Shaping a minibinder against a LacI family transcriptional regulator

The site considered here poses a problem of mixed chemistry. Its helices and loops place nonpolar side chains among hydroxyls, arginines and backbone amides, so a partner must displace water without leaving polar groups unpaired. The target is a LacI family transcriptional regulator from Candidatus Accumulibacter, possibly a single domain of it, and the binder has 91 residues. All structures and binding effects described here are inferred by computation, not observed.

Target sequence: MSGERFSRTYMRERWFGILEKALADEPRGIQGVADRLGHGCGRSALSLILSGAYPAQPVTVSRRVLEVYDCYRCPYLGHDVRADFCAEIQRGPVPTWDPAALDLRRACQRCEQRPKHQEMKS

Starting binder sequence: SEFSEEEKDKMADVINMIEGALAEHGLSPKKEYSRKEVGELVIRIYRKYRDLDPDEARRKFVKEARRRLKEEFGIDLPEETLRLIFDVIRD

The predicted pose of the binder on its target:
Amino acid sequence: MSGERFSRTYMRERWFGILEKALADEPRGIQGVADRLGHGCGRSALSLILSGAYPAQPVTVSRRVLEVYDCYRCPYLGHDVRADFCAEIQRGPVPTWDPAALDLRRACQRCEQRPKHQEMKS
Amino acid sequence: SEFSEEEKDKMADVINMIEGALAEHGLSPKKEYSRKEVGELVIRIYRKYRDLDPDEARRKFVKEARRRLKEEFGIDLPEETLRLIFDVIRD
């Protein structure tokens, strides 16, 4: 039984670990993950990516993995939120028209669980 | 006729896989090629056979894609790489 995978640079990237955890947590296995990622991210492509047989940087899958699975527990909302949700809260205009949105933005600015944005520069 | 957005995304994956495979095997195409034209060719060959039984479609795709990529673009790929490419497009 081969436990060996090709060693690819992308396999050391943070999104790949997120994908592996998503697969481990998914009752339907690879197909369940593919369904959540969308039609740019099929089961066959995921299988190749996970084994290291995909002979390229997996641009589409890596983007979708972060969009779908890169989540943080929001202590203000009491449930998980996506990383791009938190970033969008910070980038938009101050939502003076919506008191709940304003309170959320203020809470997010002080949140210790928010990833350090300077490291990513995105 | 134009390609759908899904097909355009798959063209990008196909080209990345082709160029990655060429680099991995130490291969170089014999001439410069248009990435767009190569991706379009591969998707058109896929379309030609997609309604066949999956095993037959894969075999015909691999045979024609290998021949035409070599003849039209000087890109000589292993059949196994083309099988992987077929599987990615089919998703």

Every change is made in the binder, and each design is built on and compared with the current lead, the best so far. The starting binder fills that role initially, although it has no reliable placement on the target.

The first design makes Glu6Gln in helix 1 and Asp91His at the C-terminus, where no contacts can yet be assigned. Once these changes are introduced, the binder is predicted to become weaker. Its placement remains uncertain, so contacts cannot say why.

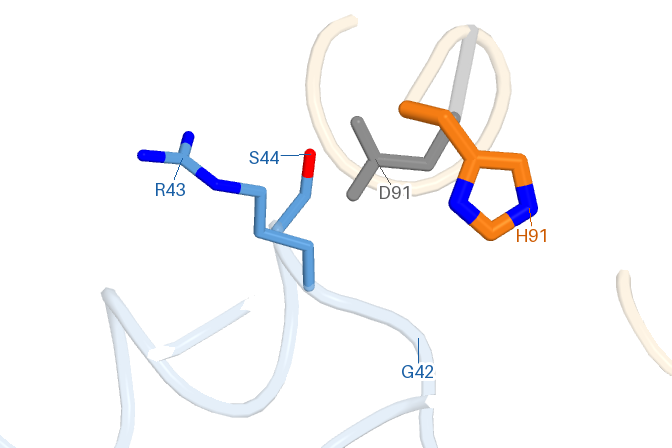
Asp91His near target Gly42, Arg43 and Ser44, with the old binder overlaid on the new pose; in the close-ups, old side chains are gray, new ones orange and target residues blue. Here and below, any dashes link polar atoms that lie close in one sampled model; the text counts only contacts that most of the models share.

The next combines Ala21Gln in helix 1 with Leu84Phe and Asp87Glu in helix 4, again without known partners. This variant is a weaker predicted binder than the current lead. The larger side chains yield no defined interface.

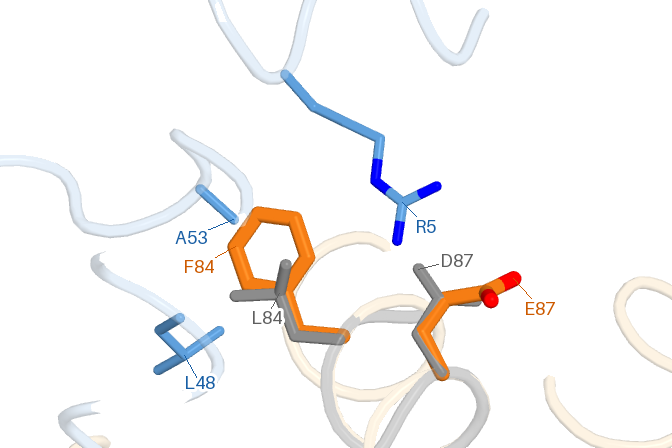
Leu84Phe and Asp87Glu near target Arg5, Leu48 and Ala53, with the old binder overlaid on the new pose.

Asn16Ile and Met17Tyr alter neighbors in helix 1, neither with established contacts. Their computed effect on binding is unfavorable. The position of the binder stays unresolved, leaving the loss unexplained.

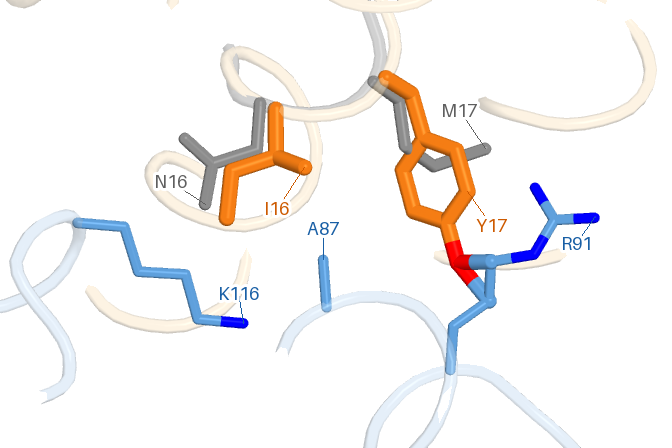
Asn16Ile and Met17Tyr near target Ala87, Arg91 and Lys116, with the old binder overlaid on the new pose.

Lys10Thr, Asp13Lys and Glu24Ile replace charged residues of helix 1, also without assigned partners. With these in place, modelled binding weakens. Again there is no trustworthy complex to interpret.

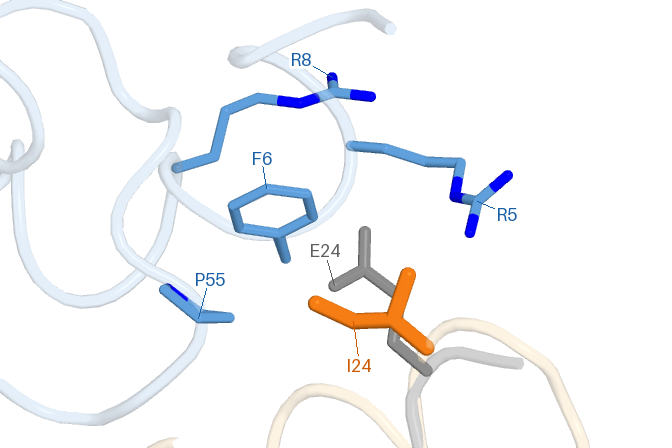
Glu24Ile with target Arg5, Phe6, Arg8 and Pro55.

Asp9Phe and Asn16Glu in helix 1 come with Lys31Arg in a loop, all at positions with no known contacts. The variant is predicted to bind more strongly and becomes the current lead, carrying all three changes forward. An interface now emerges. Phe9 rests against target His39 and Gly40, while Glu16 lies against target Tyr54, Pro58 and Val59, hydrogen bonding to the tyrosine and the valine backbone. Arg31 finds no lasting partner. The ring and the carboxylate plausibly anchor helix 1 at two points, though neither is tested alone.

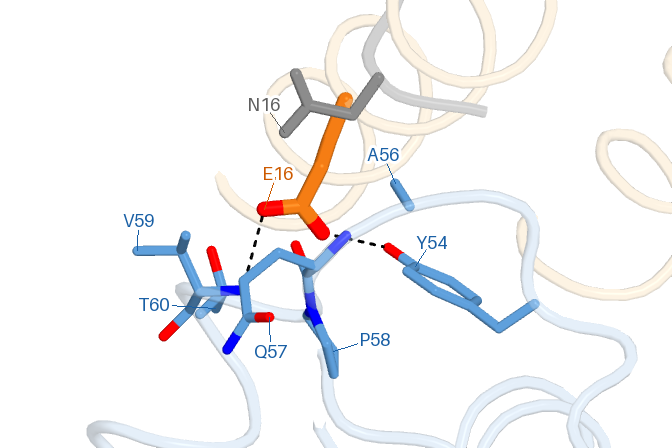
Asn16Glu with target Tyr54 and Ala56 through Thr60.

Phe9Gln, Asp13Ser and Val88Trp follow. Phe9 covers target His39 and Gly40, Asp13 grazes target Gly40, Tyr54 and Thr60, and Val88, in helix 4, meets target Ala45. The predicted effect is strongly unfavorable. The binder loses its defined placement, perhaps because the aromatic anchor is gone or because tryptophan crowds a spot suited to valine.

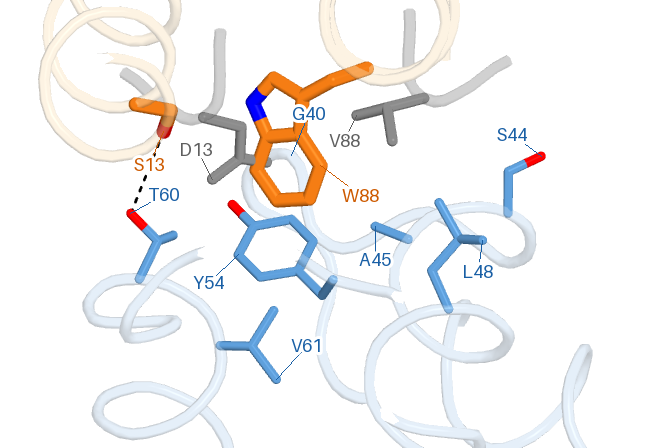
Val88Trp and Asp13Ser with target Gly40, Ser44, Ala45, Leu48, Tyr54, Thr60 and Val61.

Another design joins Ala21Ser, Glu24Ala and Asp87Gln. Ala21 skims target Pro55, Glu24 lies against that proline and forms a salt bridge with target Arg8, and the Asp87 backbone hydrogen bonds to target Ser44. Once these are introduced, predicted binding becomes much weaker. No dependable pose survives. Alanine cannot make the salt bridge, which is one possible cause.

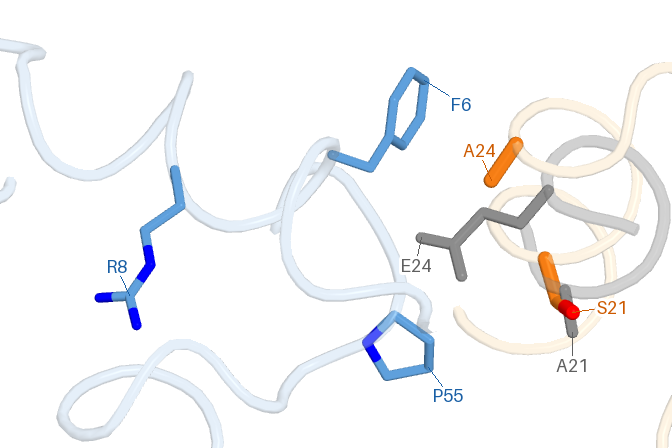
Glu24Ala and Ala21Ser with target Phe6, Arg8 and Pro55.

Glu24Met changes the same partner of target Arg8 and Pro55, while Glu80Asp shortens a helix 4 residue that brushes target Met1. This variant is a far weaker binder in the prediction. Its placement is uncertain, and since Glu80 is peripheral, the missing charge at position 24 is the likelier reason.

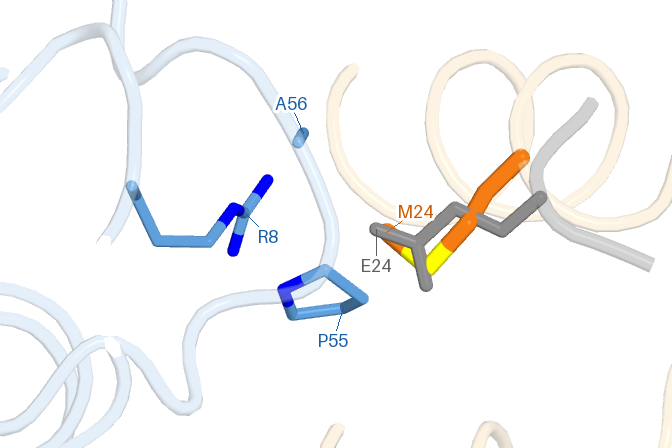
Glu24Met with target Arg8, Pro55 and Ala56.

Ala12Arg, Glu24Ala and Val88Leu affect, respectively, a faint contact with target Thr60, the bridge to target Arg8 and the contact with target Ala45. The computed effect is heavily unfavorable. The interface is no longer defined; added bulk at positions 12 and 88 may compound the loss of the bridge.

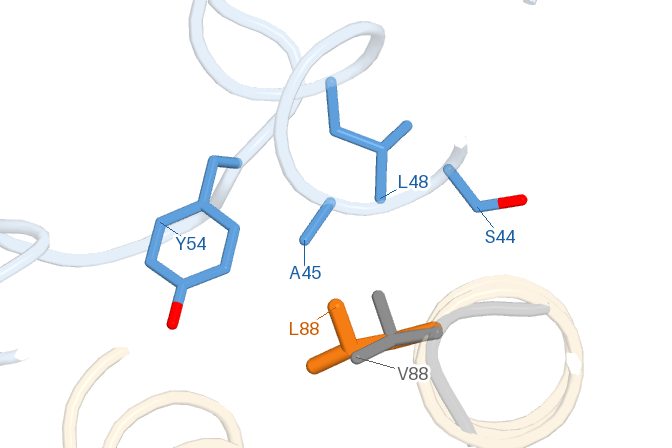
Val88Leu with target Ser44, Ala45, Leu48 and Tyr54, the variant overlaid on the current lead's pose.

Glu6Ala and Asp13Met replace two acids in helix 1. Both lightly touch target Gly40, and Asp13 also grazes target Tyr54 and Thr60. With this pair introduced, the binder is predicted to become much tighter, and the design is the new current lead. Ala6 only skims target His39 and Gly40, but Met13 settles against target Thr60 and Val61. Phe9 extends its contacts to target Cys41, Thr60 and Val61, although Asp87 loses its backbone hydrogen bond to target Ser44. Methionine probably completes a nonpolar cluster with Phe9 where aspartate would be costly to bury, but the two changes cannot be credited separately.

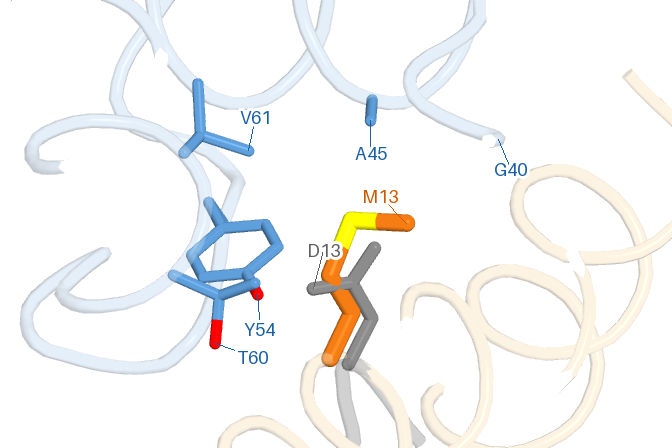
Asp13Met with target Gly40, Ala45, Tyr54, Thr60 and Val61.

Lys10Tyr and Leu84Phe put rings where lysine lies against target Gly40 and leucine against target Leu48. The variant is expected to bind more weakly than the current lead. Both rings keep the same partners, so the contacts do not explain the decline.

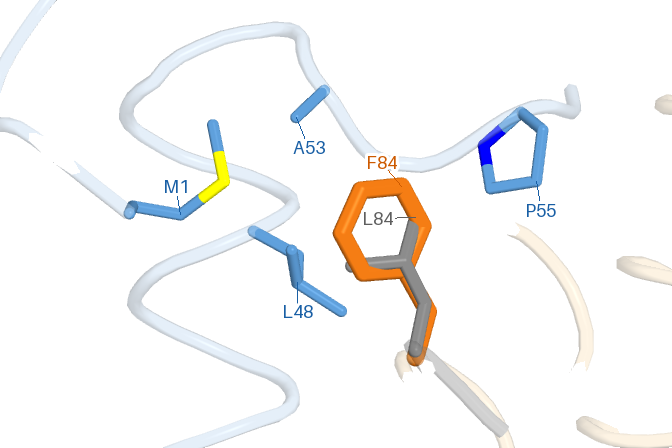
Leu84Phe with target Met1, Leu48, Ala53 and Pro55.

Glu16Ile is next paired with Ala21Ser. In the current lead, Glu16 hydrogen bonds to target Tyr54 and Thr60 and to the backbone of target Val59 and Thr60, while Ala21 makes a backbone hydrogen bond with target Pro55. The modelled effect is markedly unfavorable. No reliable pose remains, probably because isoleucine cannot accept the hydrogen bonds that glutamate does.

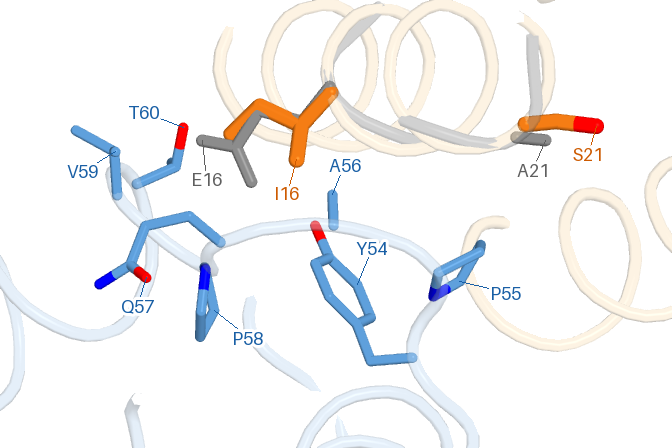
Glu16Ile and Ala21Ser with target Tyr54 through Thr60, the variant overlaid on the current lead's pose.

Ala6Asn, Lys10Phe and Gly20Trp enlarge residues along helix 1. Ala6 skims target His39 and Gly40, Lys10 meets Gly40, and Gly20 just reaches target Pro55 and Ala56. Once they are introduced, predicted binding weakens. Asn6 hydrogen bonds to the target Gly40 backbone, Phe10 keeps the lysine's contact, and Trp20 covers Pro55 and Ala56. Glu16 and Leu84 also gain contacts, but Phe9 leaves target Gly40, Glu16 loses its packing against target Val59, and Ala21 loses its hydrogen bond. The added bulk may shift the helix, trading established contacts for less useful ones.

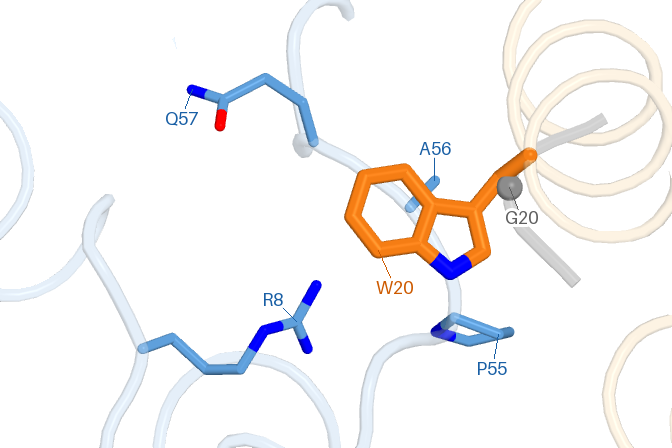
Gly20Trp with target Arg8, Pro55, Ala56 and Gln57.

Phe9Met, Glu16Lys and Leu84Ile come together. Phe9 spans target His39, Gly40, Cys41, Thr60, Val61 and Arg64, Glu16 holds its hydrogen bond network, and Leu84 meets target Leu48. This variant is a much weaker predicted binder. Met9 retains only His39 and Lys16 merely brushes target Ala56, though Ile84 keeps Leu48 and adds target Pro55. Binder Lys10, Ala12 and Met13 also lose contacts, suggesting that helix 1 loosens without its ring and carboxylate.

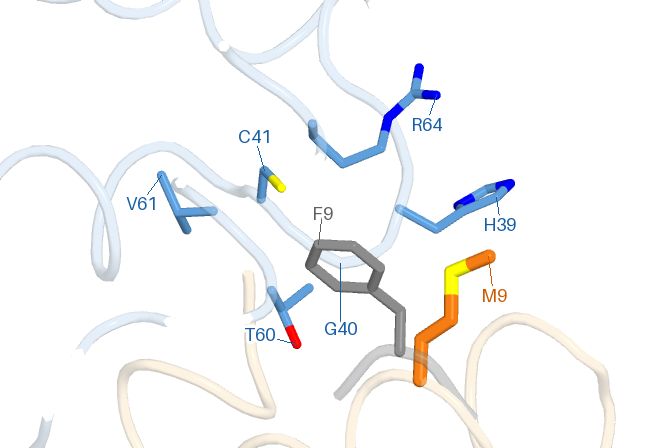
Phe9Met with target His39, Gly40, Cys41, Thr60, Val61 and Arg64.

Glu16Lys, Glu24Lys and Leu84Glu alter the residues facing target Tyr54 and Thr60, Arg8, and Leu48, respectively. The computed effect is severely unfavorable. The binder cannot be placed reliably. Each change is a plausible mismatch: a donor faces other donors, lysine faces arginine, and an acid faces leucine.

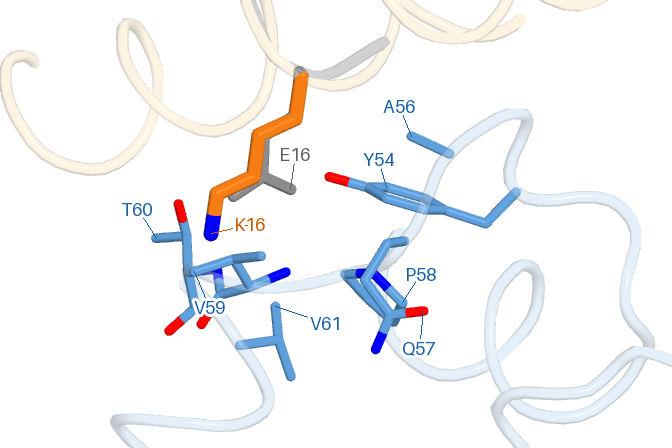
Glu16Lys with target Tyr54 and Ala56 through Val61, the variant overlaid on the current lead's pose.

Ala12Leu, Glu16Arg and Asp87Asn follow. Ala12 sits against target Thr60, beside the Glu16 network, and Asp87 grazes target Ser44. With these changes the binder is predicted to become far weaker. Its pose is undefined, consistent with arginine failing as an acceptor and possibly with leucine crowding the threonine.

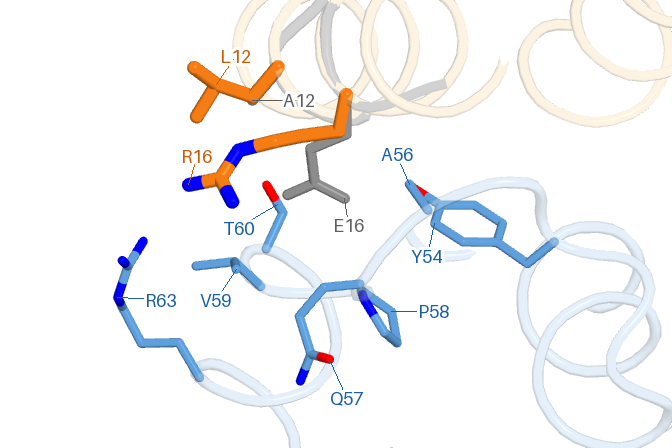
Glu16Arg and Ala12Leu with target Tyr54, Ala56 through Thr60 and Arg63, the variant overlaid on the current lead's pose.

Phe9Glu and Glu24Met replace the ring spanning target His39 and Val61 and the acid paired with target Arg8. The variant binds more weakly in the model. Glu9 retains only His39, and Met24 keeps target Pro55 without the salt bridge. Lys10 gains a hydrogen bond to the target Gly40 backbone, but Ala12 leaves target Thr60 and Met13 leaves Val61. A pose persists, so neither replaced residue seems indispensable to docking in this lead, though both probably contribute.

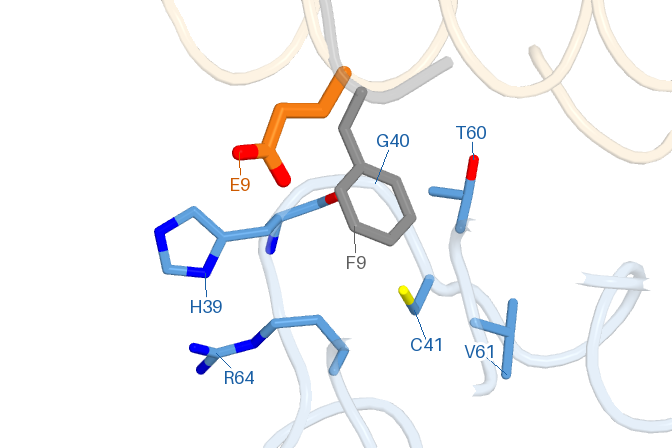
Phe9Glu with target His39, Gly40, Cys41, Thr60, Val61 and Arg64.

Glu16Val and Asp91Ser alter the acid bonded to target Tyr54, Val59 and Thr60 and the terminal acid bonded to the side chain and backbone of target Ser44. The predicted effect is strongly unfavorable. Reliable placement is lost; valine offers no acceptor, and serine may replace aspartate poorly.

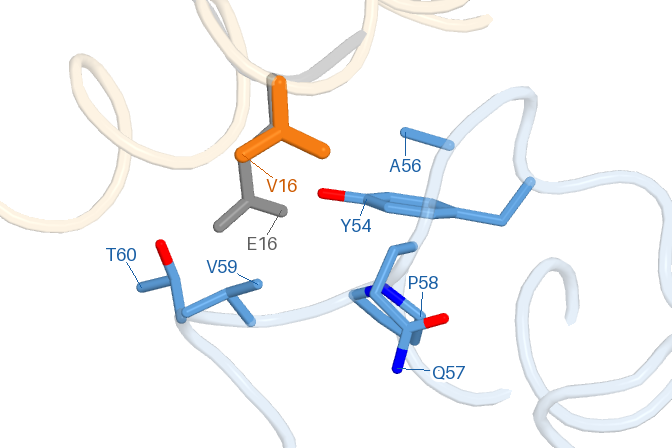
Glu16Val with target Tyr54 and Ala56 through Thr60, the variant overlaid on the current lead's pose.

The best design overall therefore carries Glu6Ala, Asp9Phe, Asp13Met, Asn16Glu and Lys31Arg. It is predicted to bind far better than the starting binder, through a confidently modelled interface.

Its sequence: SEFSEAEKFKMAMVIEMIEGALAEHGLSPKREYSRKEVGELVIRIYRKYRDLDPDEARRKFVKEARRRLKEEFGIDLPEETLRLIFDVIRD

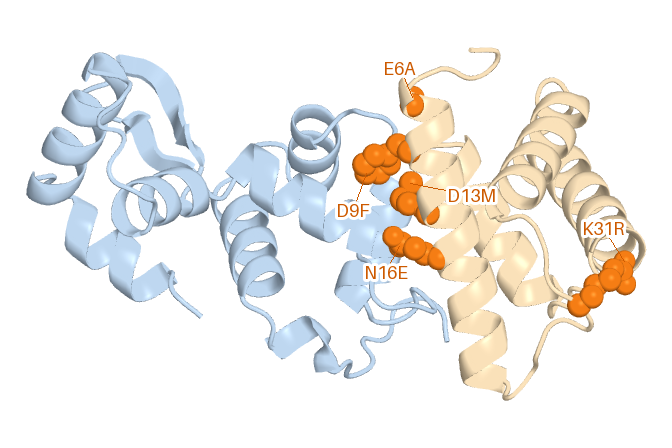
The whole complex, with the target pale blue, the binder pale orange and side chains that differ from the start as orange spheres.

The predictions favor a binder whose first helix combines nonpolar packing with well-placed acids. They favor phenylalanine at position 9 and methionine at 13, sharing target Thr60 and Val61, with the ring also covering target His39 through Cys41. Position 16 calls for glutamate, which accepts hydrogen bonds from target Tyr54, Thr60 and the neighboring backbone; every design replacing it with an aliphatic or basic residue is predicted to bind far more weakly. A second glutamate at 24 pairs with target Arg8. Supporting contacts come from binder Met17 against target Tyr54 and Pro55, Leu84 against target Leu48, Val88 against target Ala45, and Asp91 bonded to target Ser44. Small residues appear preferable at 12, 20 and 21, and extra aromatic bulk at 10, 84 or 88 shows no predicted benefit. Because changes always come in groups, these preferences remain inferences, but together they argue against removing the two glutamates, replacing the ring at position 9, or adding bulk merely to gain contact.